# Fitting a helical minibinder to a Pseudomonas polyhydroxyalkanoic acid system protein

How does a binder cover a stretch of greasy side chains while satisfying the polar groups among them? That was the problem posed by this site on a Pseudomonas polyhydroxyalkanoic acid system protein, where leucines and isoleucines lay alongside a tyrosine, a histidine and several charges.

The target sequence: MAQEISITRFHALGLELAMDKARALVTDLSQQYGLKHQWSGNNASVKHGLTGITGQLKVAEDELRVYVDLNFLQRALKGLIEAEINKVLDSALT

The starting design, an 89-residue minibinder with two helices: SNESKDTIKLKIAISKILITAHERFIFALKIIIELLEILLEASKKSGSKKFREELKERIKEKKERIKEYEKEVKKLEKILERLQKKLAS

In silico complex, binder last:
Amino acid sequence: MAQEISITRFHALGLELAMDKARALVTDLSQQYGLKHQWSGNNASVKHGLTGITGQLKVAEDELRVYVDLNFLQRALKGLIEAEINKVLDSALT
Amino acid sequence: SNESKDTIKLKIAISKILITAHERFIFALKIIIELLEILLEASKKSGSKKFREELKERIKEKKERIKEYEKEVKKLEKILERLQKKLAS
């Protein structure tokens, strides 16, 4: 699995139209996949609650940037196992 | 619906990433349950009742989390199938 996704796509829509399309896309994806999303200016962040996967979308006059953090999966799985091992050790040693 | 092929391909990729992520969490939870069940069996001779009840509750919690992930995988697999048919048509 790739460690992260980072995509830049150039466009000729201009900022206003690109933002309109980006808002529609983020809403559609959020409804279909159960994502939480937030806009801050021309940037959106999205998060999938059960897996913790996050993404960012940055809209500009002539480009669109997409980032997805896939390294989070490895860290989350390690954390889950470590937390459970520690809970077991705490219980067994007291 | 006049969804572009690029949008359909994006949704297929998202669906596959999410399915894989859920399946990895399910696998990790199953390993944890196996560990907890081994400890529960080992605790029958010398472990306190409170310790055994705590292990049982943690096993139950992990099984409930697996059910949540499995339900989401089923939903995602249906979405993926529809998207793949749309792309093929």

Every structure and every effect on binding here was a computed judgment of the interface, not a measurement. Each variant was made from the best design so far and compared with it, and replacements always refer to the binder.

## E3T, L18F and F51L

Binder E3, in a loop, sat near the like charge of target D28. L18, on the first helix, lay against target Y33 and H48, and F51, on the second, against target S91. Together, the replacements were expected to hurt binding.

T3 made no lasting contact, F18 additionally reached target L35 and I53, and L51 stayed on S91. The contacts did not explain the loss.

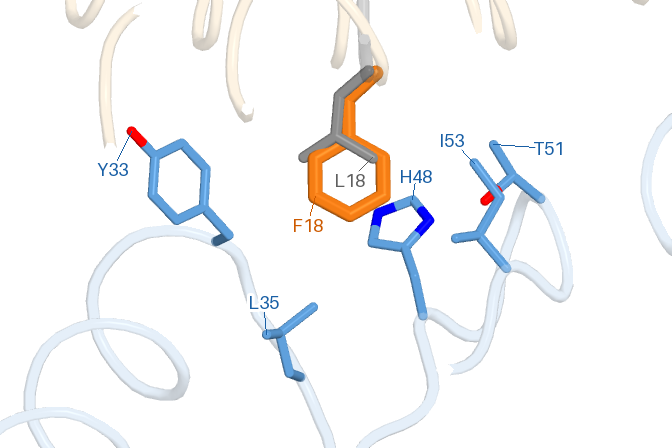
L18F near target Y33, L35, H48 and I53, with the old side chain gray, the new one orange and target residues blue. In every panel, a dashed line is a polar contact in that particular model; the discussion ignores those that don't recur across predictions.

## S15G and L18A

Both replacements trimmed first-helix residues at target Y33: S15 hydrogen-bonded to it, and L18 covered it and H48. This pair was expected to hurt badly.

No reliable binding arrangement emerged. Losing a hydroxyl and much nonpolar surface probably left the tyrosine poorly held, and glycine may have loosened the helix.

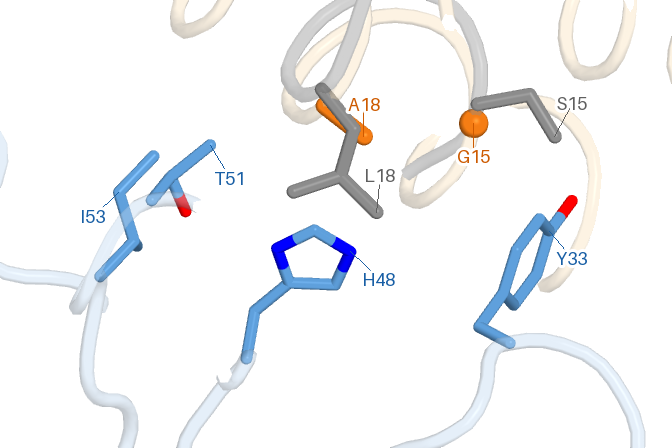
L18A and S15G beside target Y33, H48, T51 and I53.

## L18F and A21M

Here L18 grew along with A21, whose methyl group rested on target T51 and L73. The prediction was that this would hurt severely.

The complex could not be modelled with confidence. Phenylalanine had been accommodated in the first variant, so crowding by methionine, alone or with the ring, was a reasonable suspicion.

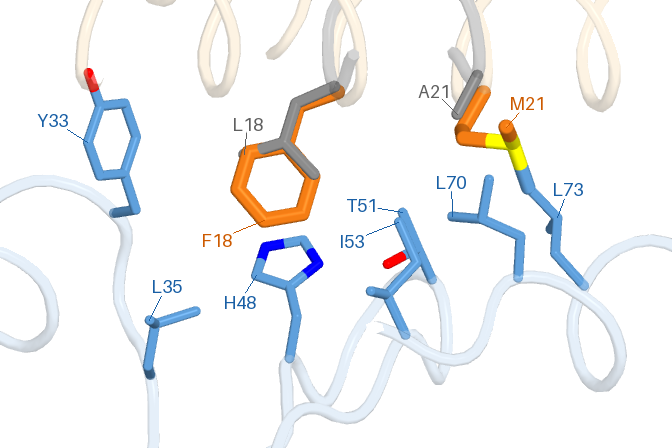
L18F and A21M among target Y33, H48, T51, I53 and L73.

## K11F, S15W and I79T

Binder K11 formed a salt bridge with target D28, hydrogen-bonded to Q32 and the Y33 backbone, and leaned on target L29 and Y33. Binder S15 and second-helix I79 also met that tyrosine. Replacing all three was expected to hurt greatly.

The binder's placement became uncertain. Phenylalanine could supply none of lysine's polar interactions, though the other replacements may have shared the blame.

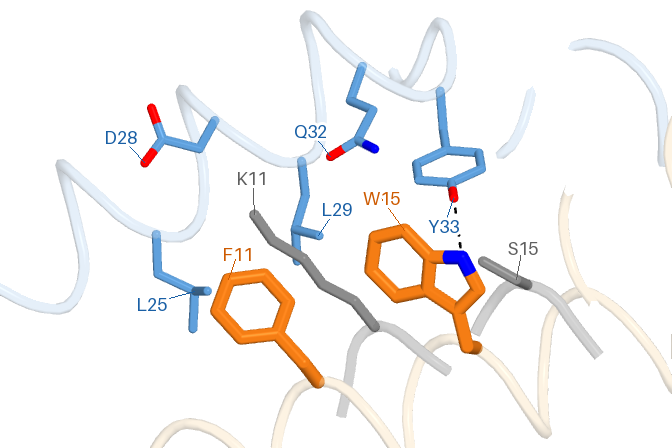
K11F and S15W near target D28, L29, Q32 and Y33.

## S15T and A21V

These replacements added branching to S15, the hydrogen-bond partner of target Y33, and to A21, beside target T51 and L73. They were expected to hurt.

T15 kept the hydrogen bond and V21 kept the same neighbors. The contacts offered no explanation, although both side chains suit a helix less well than alanine does.

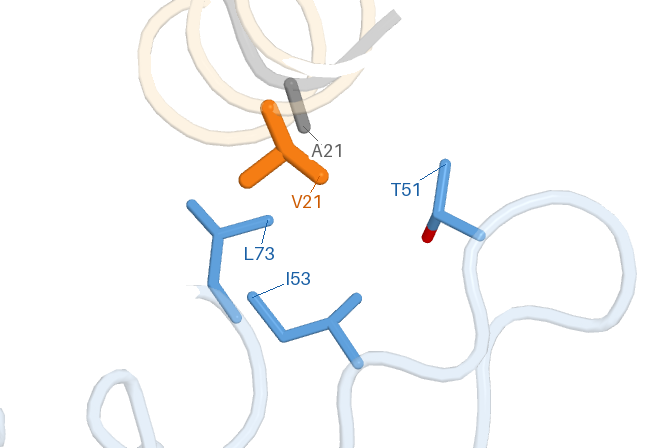
A21V against target T51, I53 and L73.

## L10V, L18F and A28E

Along the first helix, L10 touched target L25, L18 touched Y33 and H48, and A28 grazed target L77, L80 and I81. This combination was expected to hurt a great deal.

No dependable complex was found. A carboxylate facing that hydrophobic patch seemed a likely liability, but it was not tested alone.

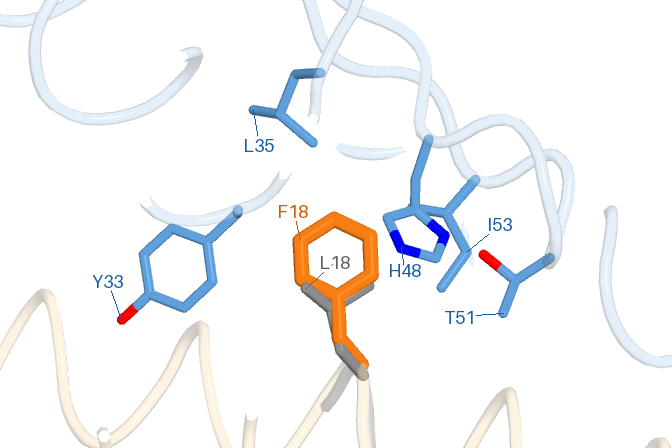
L18F, laid onto the earlier design's pose, near target Y33, L35, H48 and I53.

## A21R, R24K and E54Q

Binder A21 sat against target T51 and L73, while R24 only brushed target L77 and E54 only brushed target S91. The variant was expected to hurt binding heavily.

Its position on the target was unresolved. The last two replacements were conservative, pointing suspicion at a long, charged arginine in alanine's place.

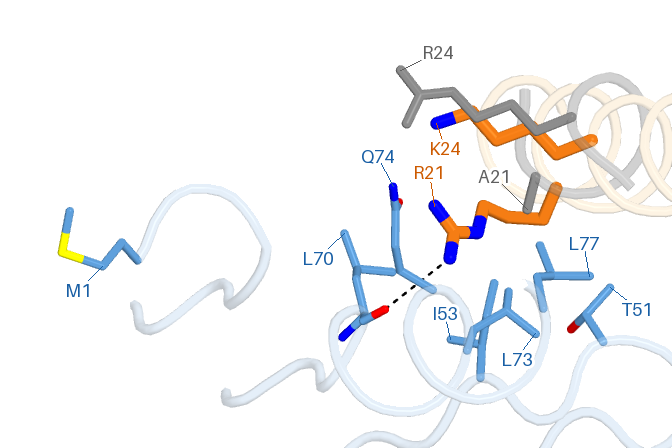
A21R and R24K near target T51, I53, L73 and L77.

## I17W and A21N

First-helix I17 lay at the fringe of target I5, I53 and L70, one turn from A21 and its contacts with target T51 and L73. Changing both was expected to hurt substantially.

Again there was no trustworthy fit. Both side chains grew, perhaps holding the helix away from the target.

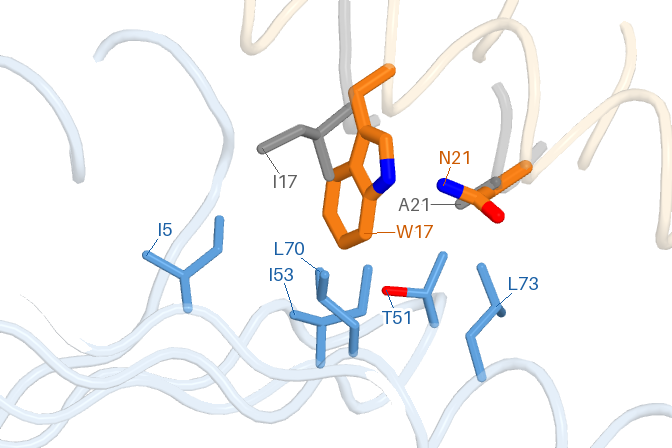
I17W and A21N near target I5, T51, I53, L70 and L73.

## F27N, A28T and I32L

On the first helix, F27 had no consistent target contact, A28 skimmed target L77, L80 and I81, and I32 pressed on L80, I81 and E84. These replacements were expected to help, and all were carried into the new best design so far.

T28 now nestled against target I81, L32 retained L80 and E84, and N27 stayed clear of the target. Threonine and leucine may have shared this surface more comfortably, but no replacement could be credited individually.

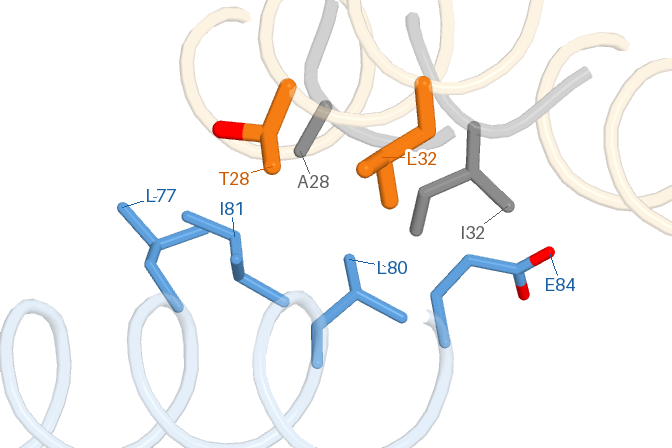
I32L and A28T facing target L77, L80, I81 and E84.

## A21S and K62L

Binder A21 touched target T51 and L73, and second-helix K62 formed a salt bridge with target E84. The pair was expected to hurt markedly.

S21 added target I53, while L62 still touched E84 but could not pair with its charge. Elsewhere, binder T28 gained target L77 and F51 gained V88, while binder R24 lost L77 and L36 lost E84. The missing salt bridge and a hydroxyl in largely nonpolar surroundings were both plausible costs.

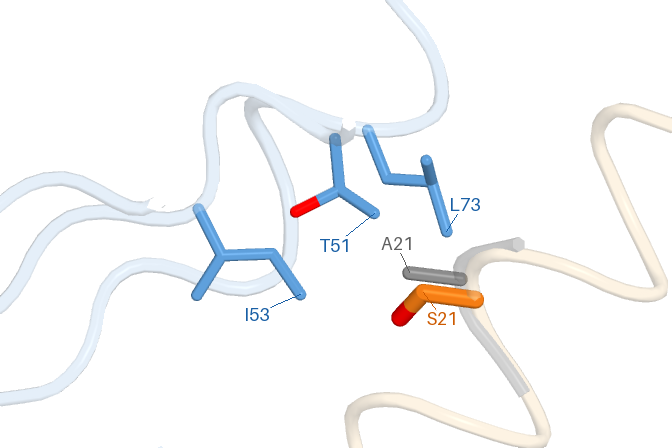
A21S beside target T51, I53 and L73.

## R24H, E54Y and L83A

By now binder R24 rested on target L77 and E54 hydrogen-bonded to target S91, while L83 just reached target Y33. These replacements were expected to make little difference, and were not kept.

H24 only grazed target L73 and L77, and A83 lost contact. Y54 lay against target K87 and S91, and binder F51 and L55 picked up V88. Gains and losses may have cancelled.

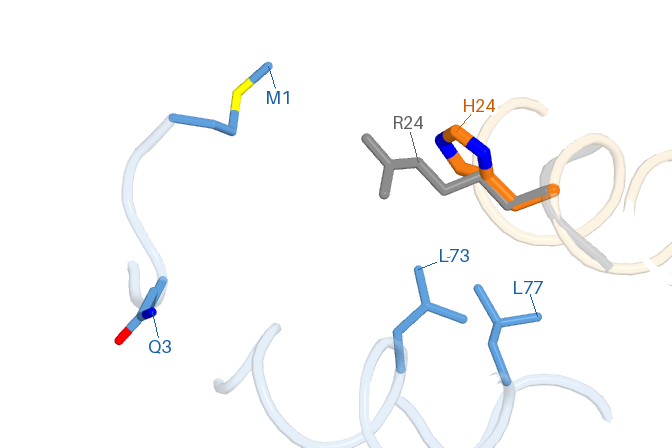
R24H near target L73 and L77.

## K11R, S15Y and K62R

Binder K11 and K62 formed salt bridges with target D28 and E84 respectively, and S15 hydrogen-bonded to target Y33. The expectation was that this variant would hurt severely.

No convincing complex resulted, although both charges were preserved. Tyrosine may have been too bulky at 15, or arginine the wrong shape for lysine's network.

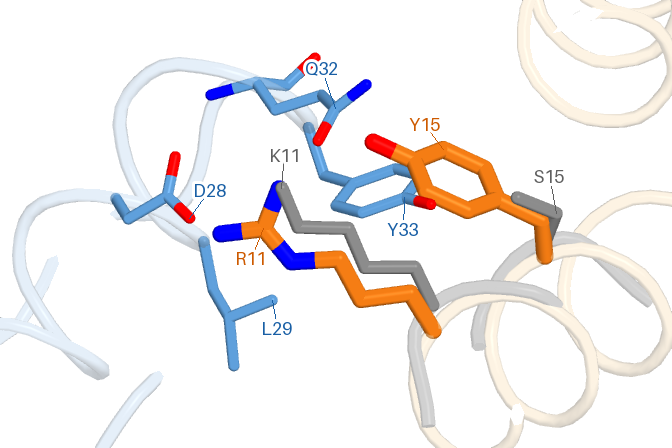
K11R and S15Y, laid onto the earlier design's pose, near target D28, L29, Q32 and Y33.

## E3S, L18V and E72M

Binder E3 was near target D28, L18 covered target Y33 and H48, and second-helix E72 lay on the target's loop residue L50. These replacements were expected to hurt a lot.

The binding geometry was left in doubt. Valine possibly fell short of leucine's reach, though the other replacements confounded that reading.

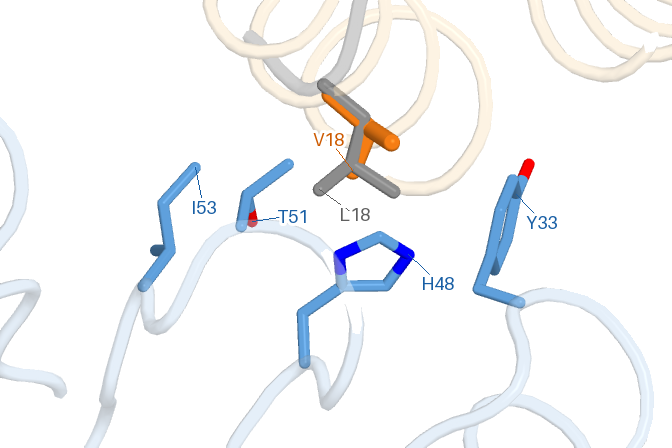
L18V beside target Y33, H48, T51 and I53.

## S15A and E72I

This variant removed the S15 hydroxyl that bonded to target Y33 and the charge of E72, next to target L50. It was expected to hurt sharply.

The binder found no well-defined position. Alanine could hardly have caused crowding, so the lost hydrogen bond, the change at 72, or both probably mattered.

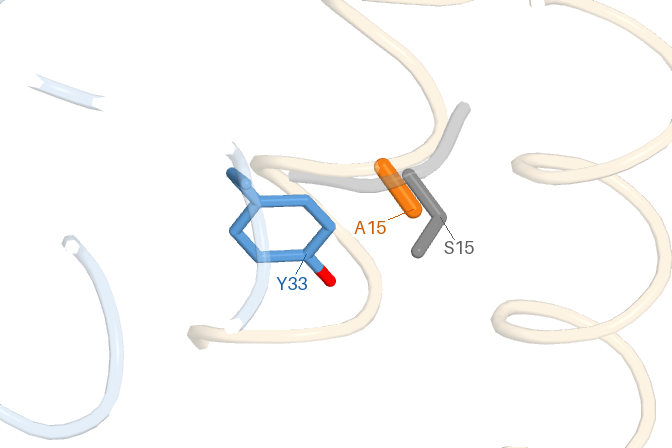
S15A next to target Y33.

## E3K and S15W

E3K reversed the charge near target D28, and S15W put a large ring in place of the serine bonded to target Y33. Binding was expected to be hurt badly.

No credible arrangement appeared. Lysine should have suited the nearby acid, making tryptophan the likelier culprit.

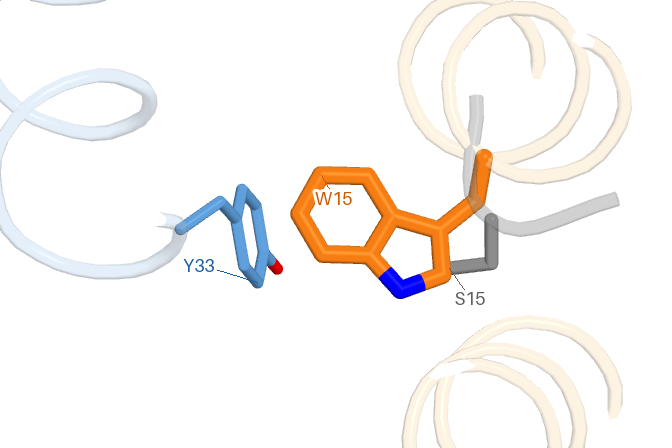
S15W next to target Y33.

## R24K, F51I and E72R

Binder R24 touched target L77, F51 covered target S91 and A92, and E72 touched target L50. This set was expected to hurt.

K24 only skimmed target L73 and L77, I51 lost regular contact, and R72 remained on L50. Thinner packing at 24 and 51 may have been the cost.

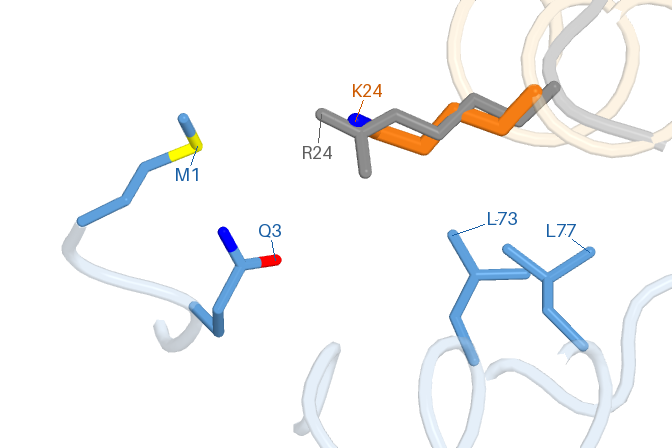
R24K near target L73 and L77.

## H22S and Y69H

Both positions faced a target loop: H22 lay on T51, while Y69 lay on L50 and hydrogen-bonded to its backbone. The replacements were expected to help, and both joined the best design so far.

S22 barely reached the loop, and H69 kept L50 without the hydrogen bond. Binder L18 and A21 gained target I53, F25 traded target A76 for L80, and E54 lost its bond to S91. The smaller pair may have let the first helix settle closer.

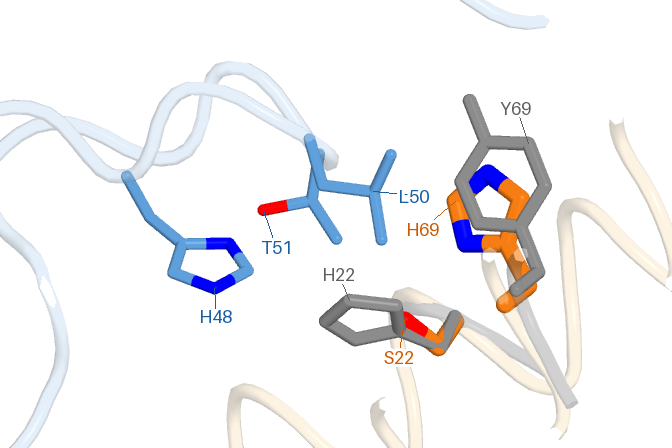
H22S and Y69H around target H48, L50 and T51.

## L29Y, E68K and L83Y

Binder L29 rested on target L80, while second-helix E68 and L83 lightly touched target L50 and Y33 respectively. The variant was expected to leave binding about the same, and was set aside.

Y29 stayed on target L80, joined by binder T28, while K68 settled onto L50 and Y83 hydrogen-bonded to target Q32. The added contacts brought no clear predicted benefit.

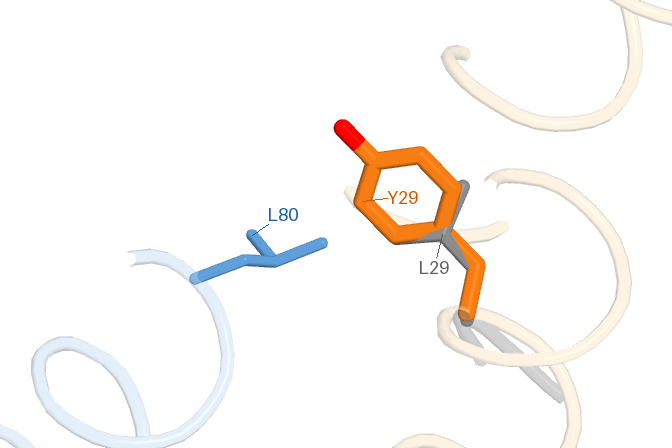
L29Y against target L80.

## What this target wants from a binder

The best design overall carried F27N, A28T, I32L, H22S and Y69H. It was predicted to bind far better than the start, with a confidently modelled interface.

Its sequence: SNESKDTIKLKIAISKILITASERFINTLKILIELLEILLEASKKSGSKKFREELKERIKEKKERIKEHEKEVKKLEKILERLQKKLAS

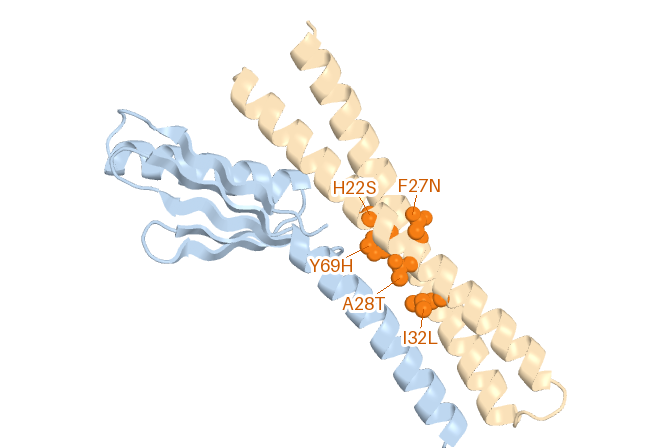
The whole final complex, with the target pale blue, the binder pale orange and side chains that differ from the start as orange spheres.

The predictions favored a close-fitting first helix, though every replacement was tested in company. At target Y33, they favored binder K11, which also paired with target D28, a small hydrogen-bonding serine at 15, and leucine at 18. Position 21 appeared to need alanine, since every variant that changed it fared worse.

Farther along, binder F25, T28, L29 and L32 supplied mostly nonpolar cover for target L77, L80 and I81. On the second helix, the preferred design kept positive R58 and K62 against target E84, F51 over target V88, S91 and A92, and E72 at target H48. The smaller pair S22 and H69 was favored beside the target's loop.

The predictions argued against bulk at 15 or 21, shortening 18, an acid at 28, and giving up either lysine's salt bridge. Extra contacts alone did not make a better design.